# Side-chain changes in a nanobody against an acyl carrier protein

The target is an acyl carrier protein from Actinomycetota, possibly a single domain of a longer chain. Proteins of this family hold acyl intermediates during biosynthesis.

Target sequence: MQAPDLDGTVRHVVAAHLDLAPEVLTVDLALGDLGLDDDCAFELLVAVEEALDVRFPDDFFDGVTTYGELTTAVRVAVGG

The binder, a 112-residue nanobody, starts as: EVQLVESGGGLVQAGGSLRLSCVASGIRVKGRIMAWYRQPPGNERDWVATILIRTTVDADSVKGRFTVSRDNAKNTLYLQMNSLEPEDTATYYCWDTRAKIWGQGTLVTVSS

Predicted structure:
Amino acid sequence: MQAPDLDGTVRHVVAAHLDLAPEVLTVDLALGDLGLDDDCAFELLVAVEEALDVRFPDDFFDGVTTYGELTTAVRVAVGG
Amino acid sequence: EVQLVESGGGLVQAGGSLRLSCVASGIRVKGRIMAWYRQPPGNERDWVATILIRTTVDADSVKGRFTVSRDNAKNTLYLQMNSLEPEDTATYYCWDTRAKIWGQGTLVTVSS
């Protein structure tokens, strides 16, 4: 999977899952501003895993506080 | 039962201003992620702006001209529209992302 496709895929999946316009997901957006509780965050993780056909560790969200940090964590997990 | 009722639309000349209201019932607007969309005549519904828990994000086409806010005491979401252009003519809809519900819309017509 190429990096531009990965970021675009993640943006689409996250926006669709949360019923947001994709443009809302700016790199410095605090994920806390989206009102995610633990169950919602887990469901979002599963949606991203399914879209990318990957599996992330249970502690994937540890230290992830912005949308940009989320996309970086996904890139690391997928591409190394 | 969640309901969103938009109002405040009307006819305004280019360069003018309007404030739209979206009165909510069945939910509290405080802390909810809500949005304004618009549907120009004969076109698809376009995103205008979203209010998050602490911030707002606006479409490029309205940035600097439109402001989203809420009044928790009145359980109302507002869209302040300034420097209106004929291209802003549309039916404006309020959207609640959690309940996945639209209002019935309010028509804004901007004449040149």
């Amino acid at each position: 999977m190429q990096a531009p496709d990965l970021d675009g895929t993640v943006r689409h999946v996250v926006a669709a899952h949360l019923d947001l316009a994709p443009e809302v997901l700016t790199v410095d957006l605090a994920l806390g501003d989206l009102g995610l509780d633990d169950d919602c965050a887990f469901e979002l993780l599963v949606a991203v895993e399914e879209a990318l056909d990957v599996r992330f560790p249970d502690d994937f969200f540890d230290g992830v506080t912005t949308y940009g940090e989320l996309t970086t964590a996904v890139r690391v997990a997928v591409g190394g | 039962e969640v309901q969103l009722v938009e109002s405040g639309g009307g006819l305004v000349q280019a360069g003018g201003s309007l404030r739209l209201s979206c009165v909510a019932s069945g939910i509290r607007v405080k802390g909810r992620i809500m949005a304004w969309y618009r549907q120009p005549p004969g076109n698809e519904r376009d995103w205008v702006a979203t209010i998050l828990i602490r911030t707002t994000v606006d479409a490029d086409s309205v940035k600097g001209r439109f402001t989203v806010s809420r009044d928790n005491a009145k359980n109302t979401l507002y869209l302040q529209m300034n420097s209106l252009e004929p291209e802003d003519t549309a039916t404006y809809y309020c959207w609640d992302t959690r309940a996945k519900i639209w209002g019935q819309g309010t028509l804004v017509t901007v004449s040149s």

The site runs from target Leu18 to Gly35, across helix and loop, and mixes hydrophobic residues (Leu20, Val24, Leu34) with acidic ones (Asp19, Glu23, Asp33). Both chains are numbered sequentially, without an antibody numbering scheme.

In the starting design, the binder's CDR2 loop hydrogen-bonds to target Asp33 through Ile53, Arg54 and Thr55, while its Thr50, Leu52 and Val57 rest on target Val24. Framework Trp47 covers target Ala21, Glu23 and Val24, and Ile33 of CDR1 meets target Leu34. In CDR3, Trp95 and Thr97 touch target Asp19, and Lys100 forms a salt bridge with it.

All structures and effects here are computed, not measured, and come from comparing the scores of predicted interfaces. Each variant changes the binder and is compared with the reference, the best design up to that point.

## Tyrosine in place of Leu52

Tyrosine in place of Leu52 ranks far worse than the starting design. The leucine lies against target Val24 and the side of Asp33, whereas the tyrosine variant cannot be placed reliably on the target. The ring may be too bulky for this space.

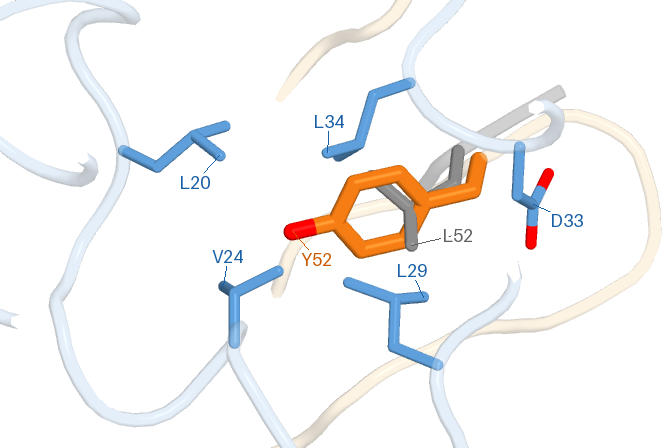
Tyrosine (new, orange) in place of Leu52 (old, gray), overlaid on the reference pose with target Leu20, Val24, Leu29, Asp33 and Leu34 (blue). In every panel, a dashed line is a polar contact in that particular model; the text goes by what most predictions agree on, which may be fewer bonds.

## Aspartate in place of Leu52

Aspartate at the same position is predicted to be strongly deleterious, and again no dependable complex emerges. It is close to leucine in size, so bulk is an unlikely cause. More probably, a carboxylate suits neither the nonpolar target Val24 nor the like charge of Asp33.

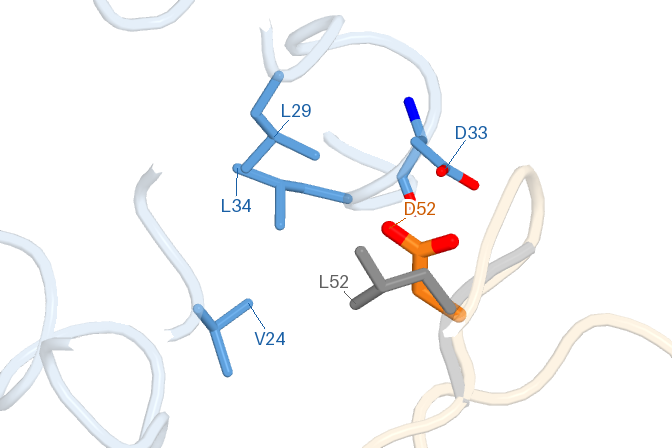
Aspartate in place of Leu52, overlaid on the reference pose with target Val24, Leu29, Asp33 and Leu34.

## Leucine in place of Ile33

Leucine in place of binder Ile33 scores about level with the reference and is not kept. Both isomers touch target Leu34, which suggests that either aliphatic shape serves. Binder Thr55 also settles against target Asp33, without evident benefit.

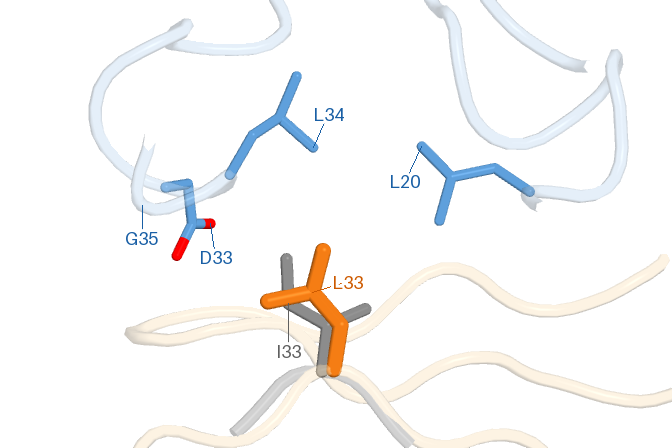
Leucine in place of binder Ile33, with target Leu20, Asp33, Leu34 and Gly35.

## Tyrosine in place of Arg54

Tyrosine in place of Arg54 is expected to enhance affinity, and this variant becomes the reference. The arginine bonds to target Asp33 through its backbone, with no salt bridge. Tyrosine keeps that bond and adds side-on contact with Asp33, as does neighbouring Thr55. Closer packing around the aspartate is the likely gain.

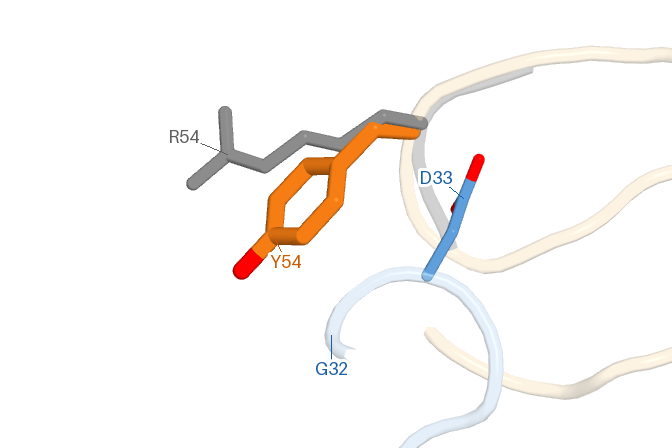
Tyrosine in place of Arg54, with target Gly32 and Asp33.

## Phenylalanine in place of Leu52, lysine in place of Tyr54

Together, phenylalanine at 52 and lysine at 54 score far below the reference. The leucine's contacts with target Val24 and Asp33, and the tyrosine's with Asp33, give way to an uncertain binding mode. The effects cannot be separated, though the result resembles that of the earlier ring at 52.

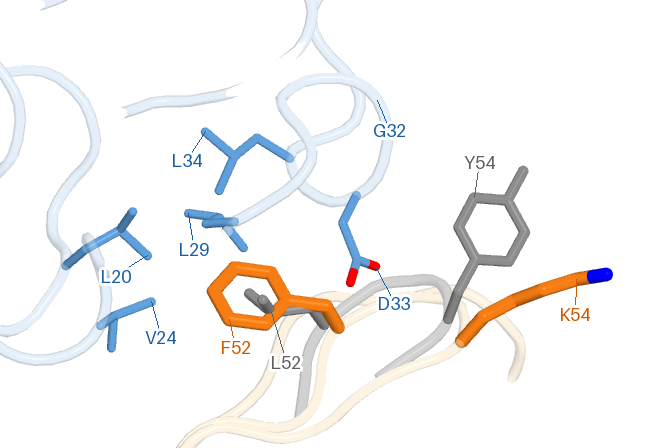
Phenylalanine at 52 and lysine at 54, overlaid on the reference pose with target Leu20, Val24, Leu29, Gly32, Asp33 and Leu34.

## Arginine in place of Thr97

With arginine in place of Thr97, the design is superior by the score and takes over as the reference. By this stage the threonine only grazes target Leu18, Asp19 and Leu20. The longer arginine lies along Asp19 and hydrogen-bonds to the backbone of Leu18. Its reach and its ability to donate hydrogen bonds probably explain the gain, perhaps helped by the nearby negative charge.

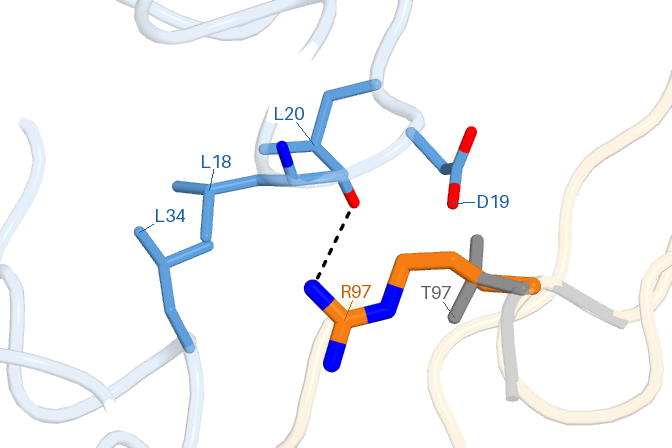
Arginine in place of Thr97, with target Leu18, Asp19, Leu20 and Leu34.

## Arginine in place of Leu52, histidine in place of Tyr54

Arginine at 52 combined with histidine at 54 is expected to reduce affinity sharply. Where the reference residues cover target Val24 and Asp33, the variant has no trustworthy placement. Arginine might seem a natural partner for Asp33, but it would also put a long, charged group beside Val24. Histidine's share in the loss is unknown.

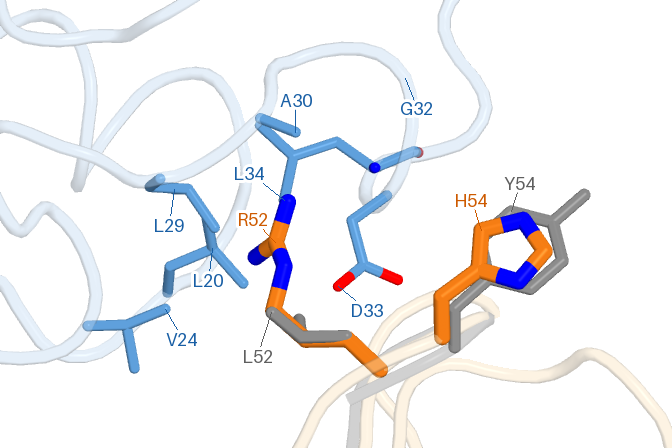
Arginine at 52 and histidine at 54, overlaid on the reference pose with target Leu20, Val24, Leu29, Ala30, Gly32, Asp33 and Leu34.

## Serine in place of Thr55

Serine in place of Thr55 is predicted to be neutral, so threonine stays. Serine preserves the backbone and side-chain hydrogen bonds to target Asp33 and gives up only the packing against it. The threonine's methyl group appears to add little.

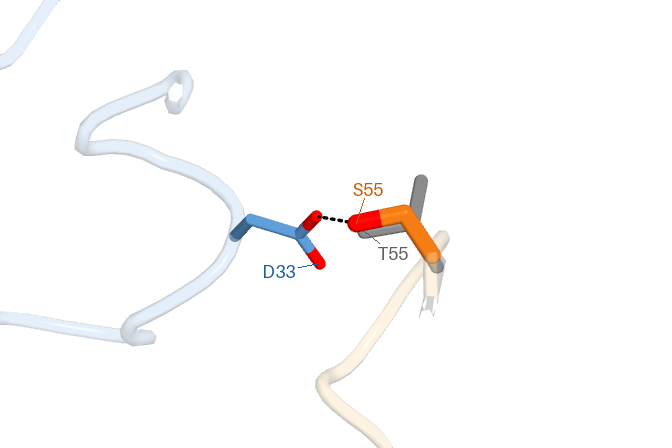
Serine in place of Thr55, with target Asp33.

## Asparagine in place of Leu52

Asparagine at 52 is far inferior by the score. The leucine's fit against target Val24 and Asp33 is replaced by no convincing arrangement. Since asparagine is uncharged and roughly leucine-sized, polarity alone seems enough to upset this position, much as bulk may for the rings.

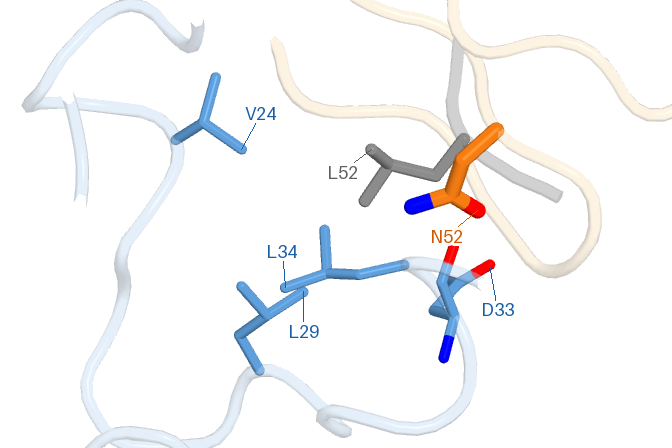
Asparagine in place of Leu52, overlaid on the reference pose with target Val24, Leu29, Asp33 and Leu34.

## Tyrosine in place of Leu52, arginine in place of Tyr54

Pairing tyrosine at 52 with a return to arginine at 54 ranks far worse than the reference. The complex is too uncertain to show what becomes of the contacts with target Val24 and Asp33. Arginine at 54 is compatible with the starting pose, while tyrosine at 52 disrupts it alone, so the tyrosine is the likelier main cause.

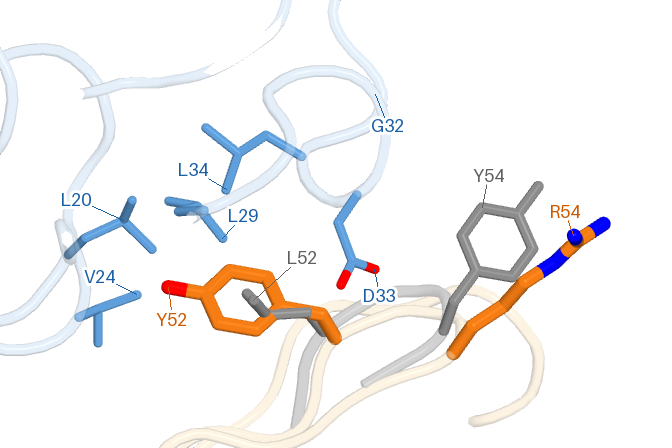
Tyrosine at 52 and arginine at 54, overlaid on the reference pose with target Leu20, Val24, Leu29, Gly32, Asp33 and Leu34.

## Isoleucine in place of Arg28, glutamate in place of Arg98

Isoleucine at 28 in CDR1 and glutamate at 98 in CDR3 are jointly predicted to be beneficial, and both carry forward in the new reference. Neither position keeps a consistent hold on the target, before or after. The contacts therefore do not explain the gain, and neither change can be credited alone.

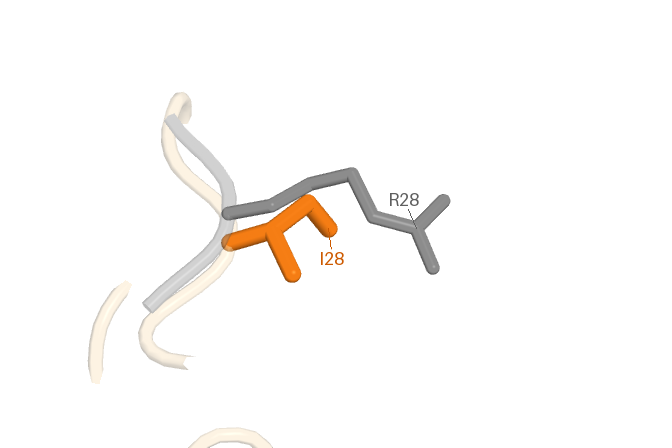
Isoleucine in place of Arg28, with no target residue near enough to draw.

## Tyrosine in place of Ile33

Tyrosine in place of binder Ile33 scores far below the reference. It still touches target Leu34 and extends to Leu20. Binder Arg97 also gains contact with Leu20 and a hydrogen bond to the backbone of Leu34, while Thr55 no longer leans on target Asp33. These mostly added contacts do not account for the loss. Because leucine is tolerated here, the larger ring may be straining the fit.

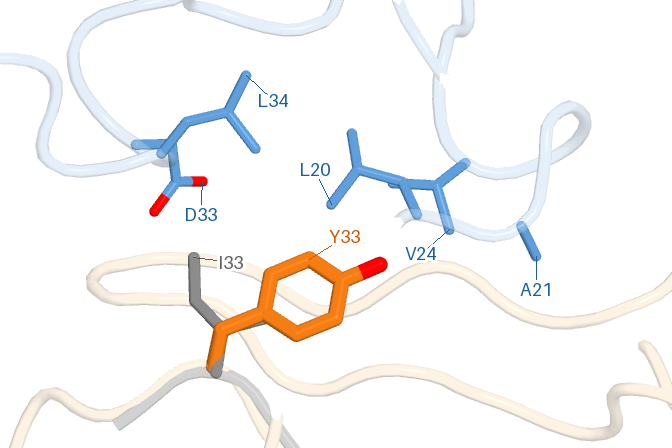
Tyrosine in place of binder Ile33, with target Leu20, Ala21, Val24, Asp33 and Leu34.

## Tyrosine in place of Thr50, glutamate in place of Ile53

Tyrosine at 50 with glutamate at 53 is expected to reduce affinity greatly. The tyrosine keeps the threonine's contact with target Val24, reaches Leu20 and hydrogen-bonds to the backbone of Ala21. The glutamate retains the isoleucine's backbone bonds and packing with target Asp33.

Elsewhere, binder Leu52 leaves Val24, and Thr55 loses its side-chain hydrogen bond and packing with Asp33. The ring may displace CDR2, or the glutamate may repel Asp33, but neither change is tested alone.

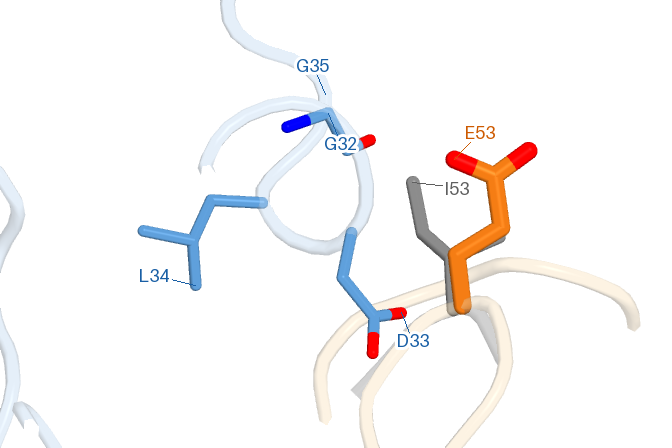
Glutamate in place of Ile53, with target Gly32, Asp33, Leu34 and Gly35.

## Serine in place of Thr55, with Ile28 and Glu98 present

Serine at 55 ranks about the same as the current reference and is not adopted. As before, the hydrogen bonds to target Asp33 survive and the packing goes, consistent with the hydroxyl being the useful part of this side chain.

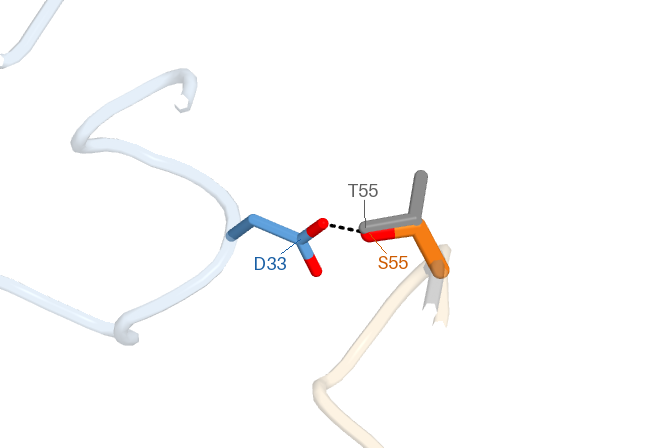
Serine in place of Thr55, beside target Asp33.

## Arginine in place of Ala99

Arginine in place of Ala99 makes no appreciable difference to the score, and alanine remains. Neither side chain at this CDR3 position engages the target consistently. Adding positive charge without a partner appears to bring nothing, even against an acidic protein.

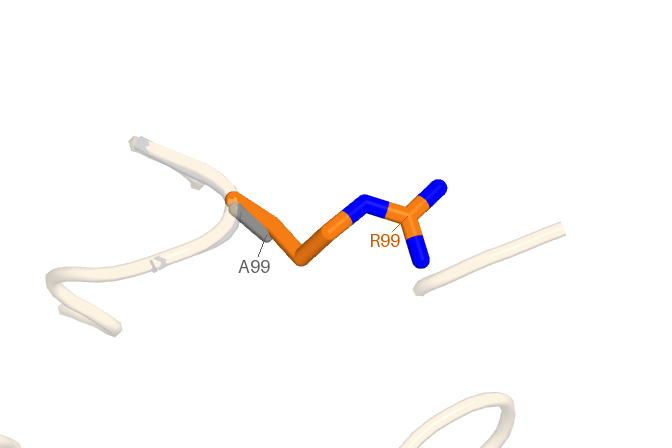
Arginine in place of Ala99, with no target residue close enough to show.

## Isoleucine in place of Arg97

Isoleucine in place of Arg97 ranks worse, so arginine is retained. Isoleucine touches target Asp19 and Leu20, but its side chain cannot hydrogen-bond to the backbone of Leu18. The added nonpolar contact apparently fails to make up for the lost bond and charge.

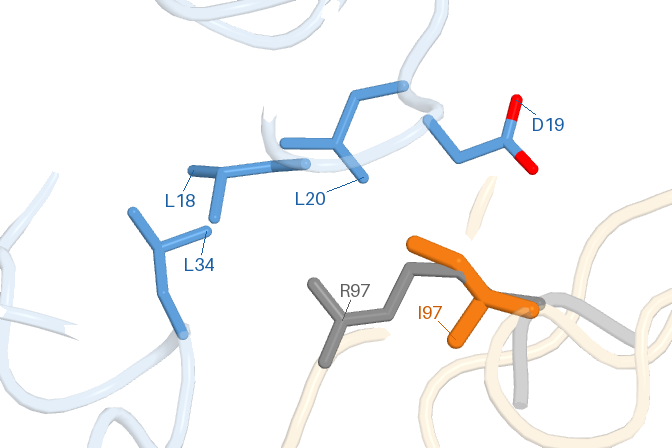
Isoleucine in place of Arg97, with target Leu18, Asp19, Leu20 and Leu34.

## The resulting design

The best design carries isoleucine in place of Arg28, tyrosine in place of Arg54, arginine in place of Thr97 and glutamate in place of Arg98. It ranks far better than the start, and its interface is predicted with moderate confidence.

Final sequence: EVQLVESGGGLVQAGGSLRLSCVASGIIVKGRIMAWYRQPPGNERDWVATILIYTTVDADSVKGRFTVSRDNAKNTLYLQMNSLEPEDTATYYCWDREAKIWGQGTLVTVSS

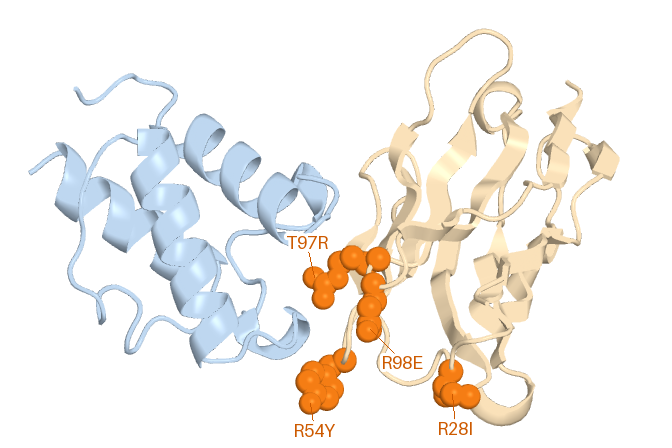
The final complex, with the target in pale blue, the binder in pale orange and the side chains that differ from the start as orange spheres.

## What the target wants from a binder

The predictions favor a compact, largely nonpolar surface over target Val24 and Leu34. Binder Trp47, Thr50, Leu52 and Val57 cover the former, and isoleucine or leucine at binder position 33 meets the latter. Leu52 looks especially demanding, since every variant with an aromatic, polar or charged residue there loses a reliable pose. Other aliphatic residues at 52 are untested.

At target Asp33, the predictions favor hydrogen bonds from the backbone of binder residues 53 to 55, a small hydroxyl-bearing side chain at 55, and tyrosine over arginine at 54. Around target Leu18 and Asp19, they favor arginine at 97, bonded to the Leu18 backbone, alongside the Lys100 salt bridge, which is present at the start and end but never varied. Ile28 and Glu98 are favored as a pair, for no visible reason.

The changes to avoid, on these predictions, are the tested replacements for Leu52, tyrosine at binder position 33, tyrosine at 50 combined with glutamate at 53, and isoleucine in place of Arg97. Extra contacts alone are a poor guide here, because variants that reach further across the target can still score far lower.